An arginine on a helix of the target stood out in this site, held by the starting antibody through both a salt bridge and a backbone hydrogen bond. Around it lay a largely basic surface and a small hydrophobic patch. The target was a Spo0E family sporulation regulatory protein-aspartic acid phosphatase from Eubacteriales, and the binder was an antibody Fv.

Target sequence: MSKELMYIIITKMHLRLNDLIEKNDFNLLNEKVLHYSQRLDKVLSLYDRVVQRDKSYAFSLSHLNKAAKCN

Starting design: VH: EVQLVQSGAEVKKPGSSVKVSCKASGGIFILLKFSWVRQAPGQGLEWMGAIDPIDGTTNYAQKFQGRVTITADESTSTAYMELSSLRSEDTAVYYCARGSEETPEILYWGQGTLVTVSS VL: NFMLTQPHSVSESPGKTVTISCTRSSGRISNFRVQWYQQRPGSAPTTVIYEDDKRPSGVPDRFSGSIDSSSNSASLTISGLKTEDEADYYCQSSDSSGTILVFGGGTKLTVL

Predicted structure:
């Protein structure tokens, strides 16, 4: 799974979460806001696992020249 | 468009099981939440359950708890619904449905699979 | 759990506007997302509204969704009615956990 595609999806989901919050008068305790945020958390957790796998590989190959993959 | 293709119609005897497949094309499978919904002849839509492939979490309507099993296979981009201990009132069209990467809400529907339970 | 109540049928003339209601029996409807599905005879359902008021690609803008907190209901509004809009319409929402989905009983729209 591509990190770049996941980043695009996460960005779209953040924008949609912001819209949902605004439509509900910034009530972060509203159930639809909470459930969408929980969905985003699952996607972020998957993304972190993908990124951490790549960082672990880069760290094993180079101690001081690790790639700035998160930039 | 053709994004969810379900397995063909089945005729089953009471007491047996049926397993319906739903092949998804387009999108990133592990990010897509899948629901199974049935419709008995002349009746409305009835939600059976769902699977979230990202963590394997399943949720079932209480009516089907213990008889339904929903699974997903990322390697084949296919979701499955198995209904056991079939009765004549399980005769229905069974639909798979899915969200998108950005929303878990149902956006796309399969063509439906007729399951007929008769002796 | 909760129920979503829809009228059994509605009818209206071509070119006019119809509104189909969907009333939630418990919990504030504004706290949950509402979807609307169209099912023509002999066909699979299609999604016409998701997340209260959003249209999937390809759904005409004469379809709109809204929420009325005071009546604890959602509405599907179809303006400029066409004979092709004659179908069954179902609303759907979720329980407080967000994981169990419930459909309304469906509304048969007749275009006279």

All structures and outcomes were computed rather than measured, with each shift in binding reflecting how a structure prediction model scored that mutant's interface. Binder residues are marked HC or LC for the heavy or light chain, and are numbered sequentially along each chain.

In the starting model, that arginine, target R39, paired with HC D52, while target K42 paired with HC D52 and HC D55. HC I28, L31 and I54 covered the hydrophobic patch, and HC E102 formed a salt bridge with target K12. The light chain met target E31, K32 and H35 with its first and third loops, and set the acidic residues of its second loop against target R16, K23 and K32.

The first mutant carried HC L32→V in CDR-H1, where the leucine only grazed target R39. It was about level with the start by the score, and the change was not kept. The valine made the same glancing contact, which suggested that the interface drew little from the extra length of leucine.

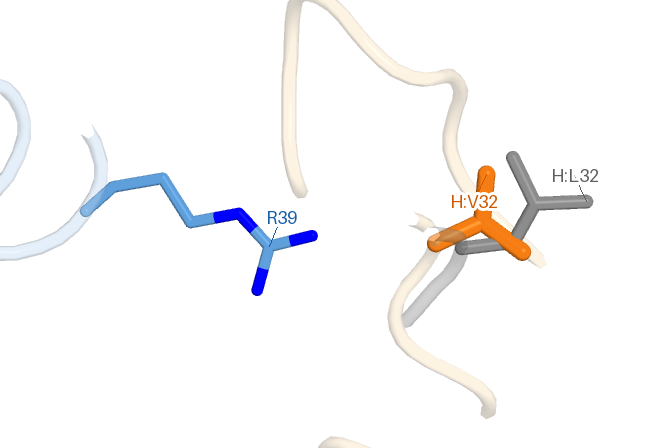
HC L32→V is shown beside target R39, with the old side chain in gray, the new one in orange and the target in blue. Dashes in these pictures mark polar contacts in a single prediction; the description keeps to bonds found in a majority of the models.

LC F32→N replaced a CDR-L1 phenylalanine that rested against target E31. By the score, this mutant was inferior to the start. The model could not place it on the target with confidence, so no new contacts could be read. The small amide may have given up the ring's packing without supplying a dependable replacement in these surroundings.

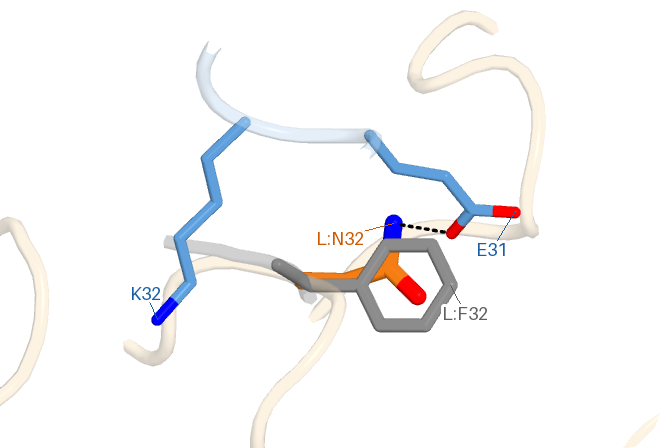
LC F32→N is shown with target E31 and K32.

The next mutant combined HC I28→D/LC D95→N. The isoleucine, in CDR-H1, lay against target M1 and L5, while the aspartate, in CDR-L3, just brushed target H35. The pair proved inferior to the start by the score and gave no reliable bound structure. A carboxylate is a poor partner for methionine and leucine, making the HC change a plausible cause, but the effects of the two changes were not separated.

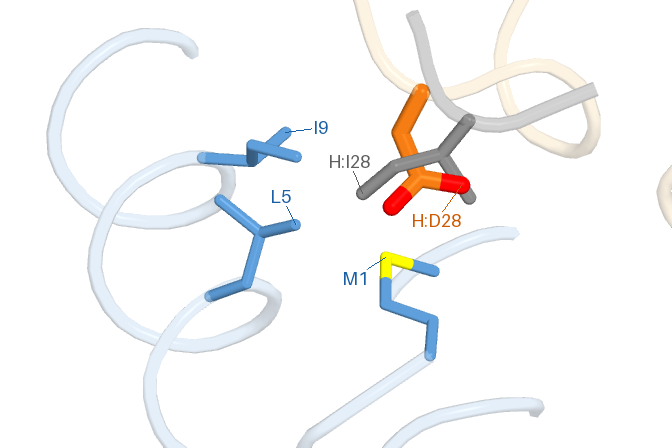
HC I28→D is shown with target M1, L5 and I9.

In CDR-L3, LC S97→A removed the hydroxyl from a serine joined to target H35 by a backbone hydrogen bond. The score rated the mutant inferior to the start, and its placement was uncertain. Alanine retains the same backbone groups, so the contact alone did not explain the result. The serine may have helped to set the shape of the loop.

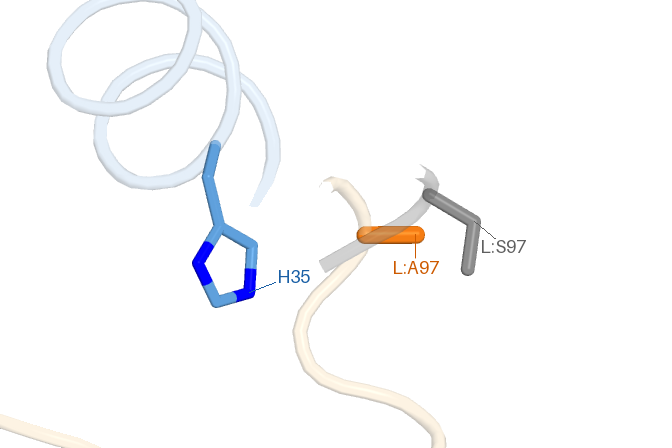
LC S97→A is shown next to target H35.

HC L31→S altered a CDR-H1 leucine that nestled against target I9 and V43 and made a backbone hydrogen bond to target R39. This mutant was inferior by the score, leaving the start as the best design so far. No trustworthy complex emerged. Serine is small and polar, and probably could not cover the hydrophobic surface that leucine had occupied.

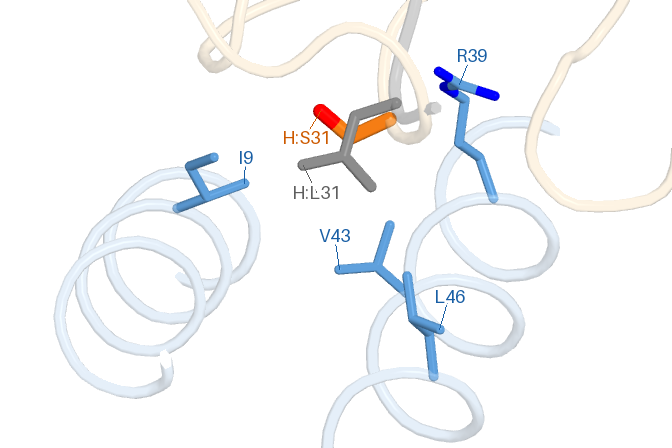
HC L31→S is shown among target I9, R39, V43 and L46.

Neighbouring CDR-L3 residues were enlarged together in LC S97→Y/LC G98→L. The serine had its backbone hydrogen bond to target H35, which the glycine touched only lightly. The result was inferior to the start by the score, with no well-defined binding arrangement. Added bulk may have crowded the loop, or the loop may have needed the flexibility of glycine, but neither change could be blamed individually.

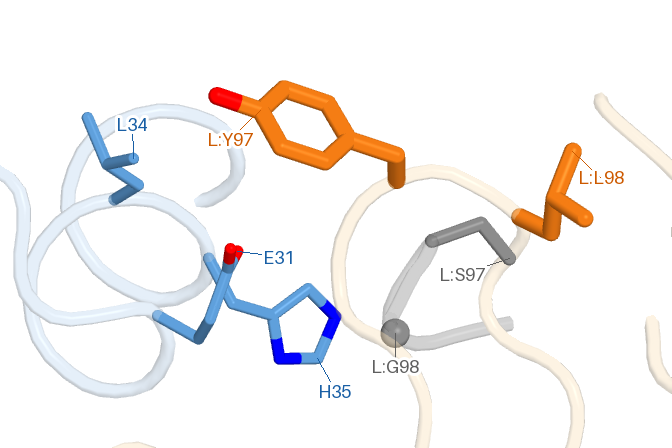
LC S97→Y/LC G98→L is shown with target E31, L34 and H35.

Farther along CDR-L3, LC L101→K put a charge in place of a leucine that had no consistent contact with the target. It came out inferior to the start by the score, and the model did not settle on a complex. Target contacts offered no explanation. This end of the loop often packs between the two variable domains, so an indirect disturbance of the Fv was one possibility.

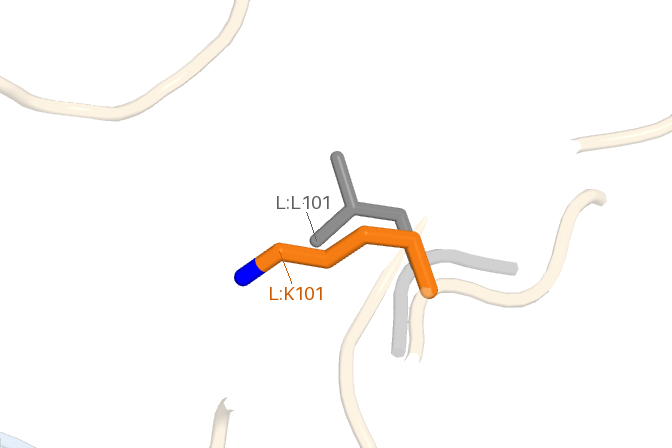
LC L101→K is shown with no target residue near enough to be drawn.

HC L31→F/LC D53→E kept the character of both side chains while making each larger. The leucine had contacted target I9, V43 and R39, and the aspartate, in CDR-L2, had formed a salt bridge with target K23. The score placed this mutant as inferior to the start, and its bound position was unresolved. The ring might have been too large for the patch, or the longer acid might have misaligned its salt bridge.

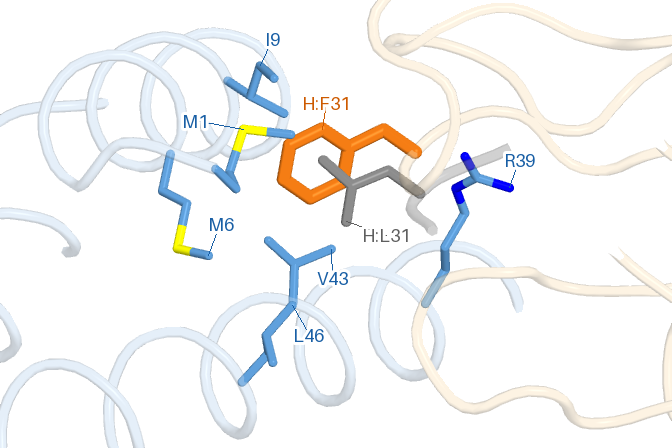
HC L31→F is shown with target M1, M6, I9, R39, V43 and L46.

LC K54→R exchanged one basic residue for another in CDR-L2, where the lysine sat close to the like charge of target K23. The mutant was superior by the score and became the best design so far. The arginine packed against target R16 and formed a salt bridge with target D19, although its charge lay near those of target R16 and K23. Elsewhere, LC R33 gained a hydrogen bond to the backbone of target K32, and HC L31 lost its packing against target I9. The longer reach and flat guanidinium group of arginine probably added enough contact to outweigh the repulsion.

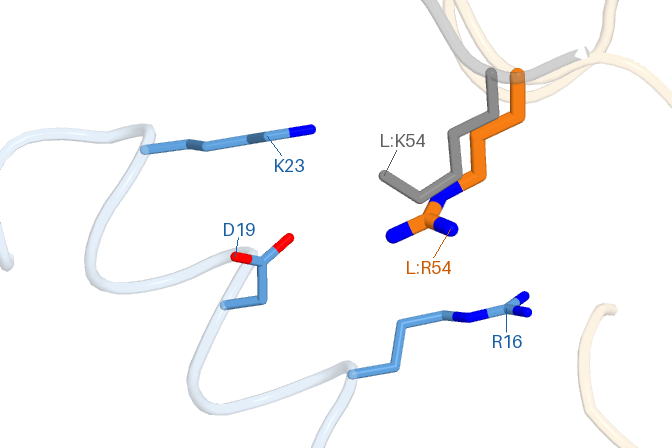
LC K54→R is shown with target R16, D19 and K23.

On that background came LC F32→Q, at a phenylalanine that now only skimmed target K32. By the score it was superior, and it was carried forward with LC R54. The glutamine made a hydrogen bond to target E31. A lightly used ring had apparently been traded for a specific polar contact, which glutamine may have reached more easily than the shorter asparagine tried earlier.

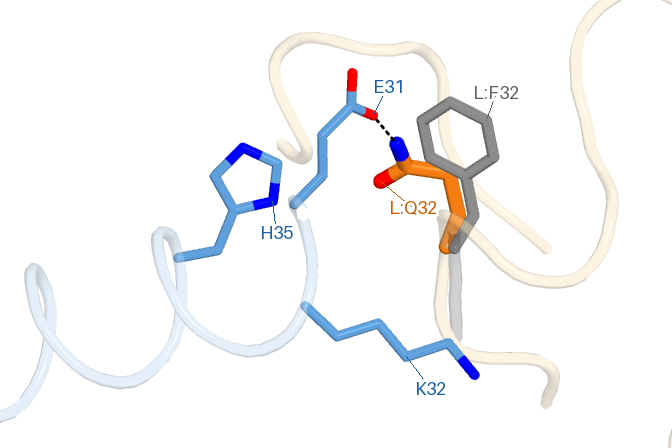
LC F32→Q is shown with target E31, K32 and H35.

HC D52→Y/LC E51→Q removed an acid from each chain. The aspartate, in CDR-H2, had formed salt bridges with target R39 and K42, and the glutamate, in CDR-L2, had paired with target R16. This mutant was far inferior to the best design so far by the score, and it could not be positioned reliably. Losing charge partners in separate parts of a basic site was the likely reason, although the share of each change was unknown.

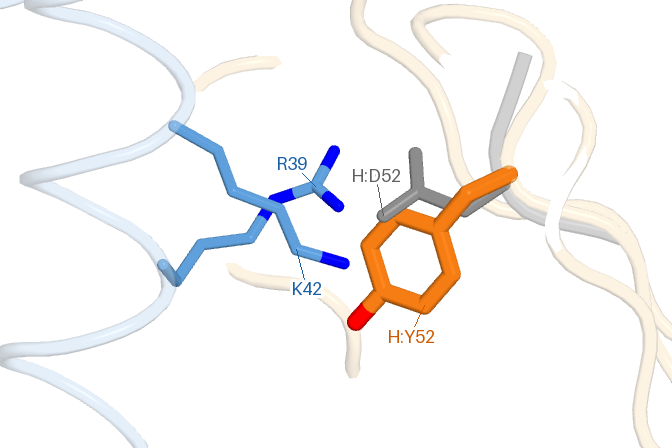
HC D52→Y is shown with target R39 and K42, with the mutant overlaid on the earlier design's pose.

LC Q32→N shortened by one methylene the side chain that was hydrogen bonded to target E31. The outcome was inferior by the score, so the best design so far kept its glutamine. The asparagine lost that bond and made only faint contact with target K32 and H35, while HC E102 ceased to pack against target M13. With the amide group unchanged, insufficient reach in this version of the loop seemed the simplest explanation.

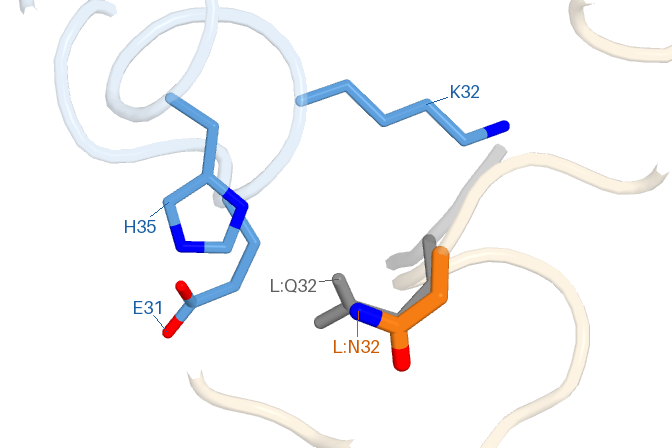
LC Q32→N is shown with target E31, K32 and H35.

LC Q32→N/LC R33→F joined the same shortening to a change next door. The glutamine had bonded to target E31, while the arginine had lain against target K32 and Y36 and hydrogen bonded to the backbone of that lysine. The pair was superior by the score, and both changes entered the best design so far. LC F33 packed against target L20 and K32, and LC N32 now made the hydrogen bond to target E31. LC R54 lost its salt bridge with target D19, but also its unfavorable closeness to target K23.

Because LC Q32→N alone had been inferior on the same background, the gain could be traced to adding LC R33→F. The ring probably suited the target's leucine and the aliphatic stem of its lysine, while removing a positive charge from a basic region. It may also have shifted the loop enough to bring the asparagine within reach of its partner.

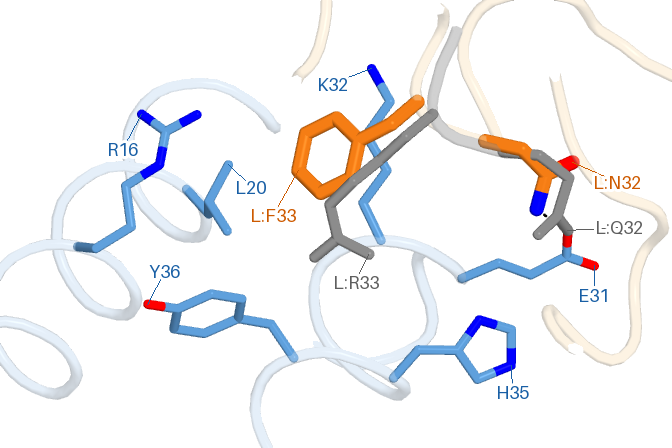
LC Q32→N/LC R33→F is shown with target R16, L20, E31, K32, H35 and Y36.

Aromatic residues replaced charged ones in HC D52→Y/LC R54→W. The aspartate had paired with target R39 and K42, and the arginine had rested against target R16 despite their like charges. The score judged this mutant far inferior to the best design so far. The tyrosine packed against target R39 without the salt bridges, and the tryptophan stayed against target R16. In CDR-H3, HC S100 and E101 gained backbone hydrogen bonds to target R39, and HC P104 packed against it. Meanwhile, HC I54 lost its packing with target V43, and LC N31 lost its backbone bond to target K32.

The added contacts apparently could not make up for those lost. Both mutants containing HC D52→Y had suffered large drops, which pointed to the aspartate's charge as important, although that change was never made alone.

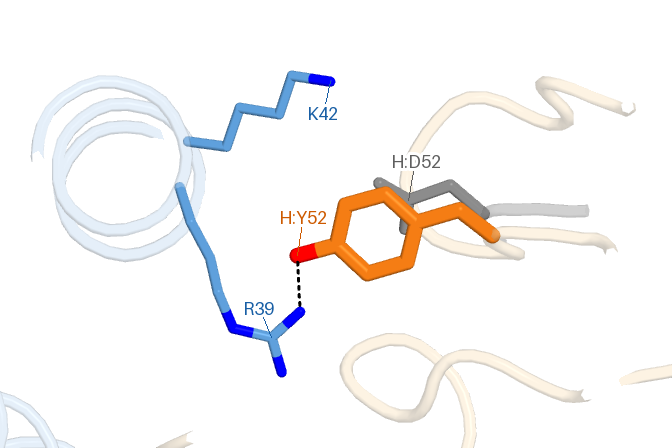
HC D52→Y is shown beside target R39 and K42.

HC I28→V/HC L31→D changed two aliphatic residues of CDR-H1. The isoleucine had packed against target M1 and L5, and the leucine against target V43, with a backbone hydrogen bond to target R39. By the score the mutant was far inferior to the best design so far, and it yielded no dependable complex. An aspartate facing hydrophobic surface was probably costly even with the target's arginine nearby, in keeping with the earlier serine result. The shorter valine may have contributed too.

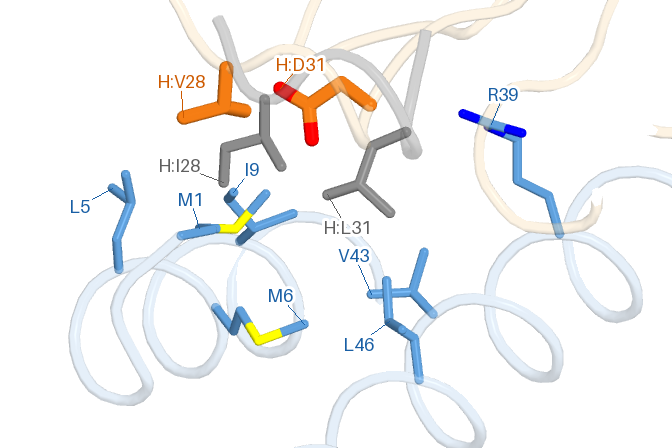
HC I28→V/HC L31→D is shown with target M1, L5, M6, I9, R39, V43 and L46.

The best design overall differed from the start by LC F32→N/LC R33→F/LC K54→R. It was far superior to the start by the score, and its interface was predicted with confidence.

Final design: VH: EVQLVQSGAEVKKPGSSVKVSCKASGGIFILLKFSWVRQAPGQGLEWMGAIDPIDGTTNYAQKFQGRVTITADESTSTAYMELSSLRSEDTAVYYCARGSEETPEILYWGQGTLVTVSS VL: NFMLTQPHSVSESPGKTVTISCTRSSGRISNNFVQWYQQRPGSAPTTVIYEDDRRPSGVPDRFSGSIDSSSNSASLTISGLKTEDEADYYCQSSDSSGTILVFGGGTKLTVL

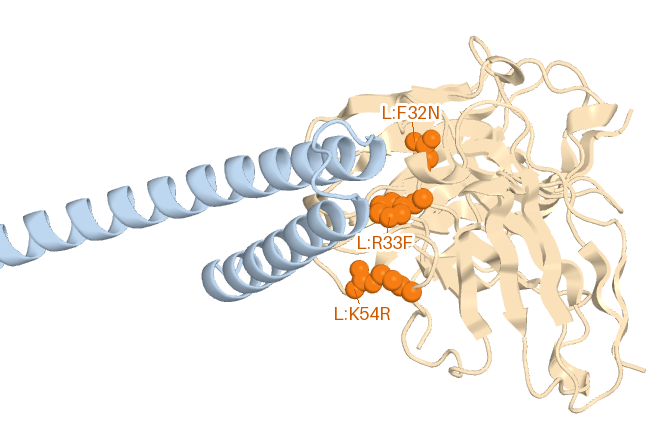
The whole final complex is shown with the target in pale blue, the binder in pale orange and the side chains that differ from the start as orange spheres.

Taken together, the predictions favored a binder that met this target's basic residues with acids: HC D52 and D55 at target R39 and K42, HC E102 at target K12, LC E51 at target R16 and LC D52 at target K32. They favored medium-sized aliphatic side chains over the hydrophobic patch, with HC I28 against target M1 and L5, and HC L31 and I54 against target V43. Several of these assignments rested on modelled contacts alone, since the positions were never varied.

The gains in predicted binding came from the light chain. There the predictions favored arginine over lysine at LC 54, phenylalanine at LC 33 against target L20 and K32, and an amide at LC 32 able to reach target E31. That meant glutamine beside LC R33, whereas asparagine sufficed beside LC F33. They disfavored mutants that put polar residues on the hydrophobic patch, gave up the salt bridges to target R39 and K42, charged LC 101, or trimmed or enlarged the CDR-L3 residues beside target H35.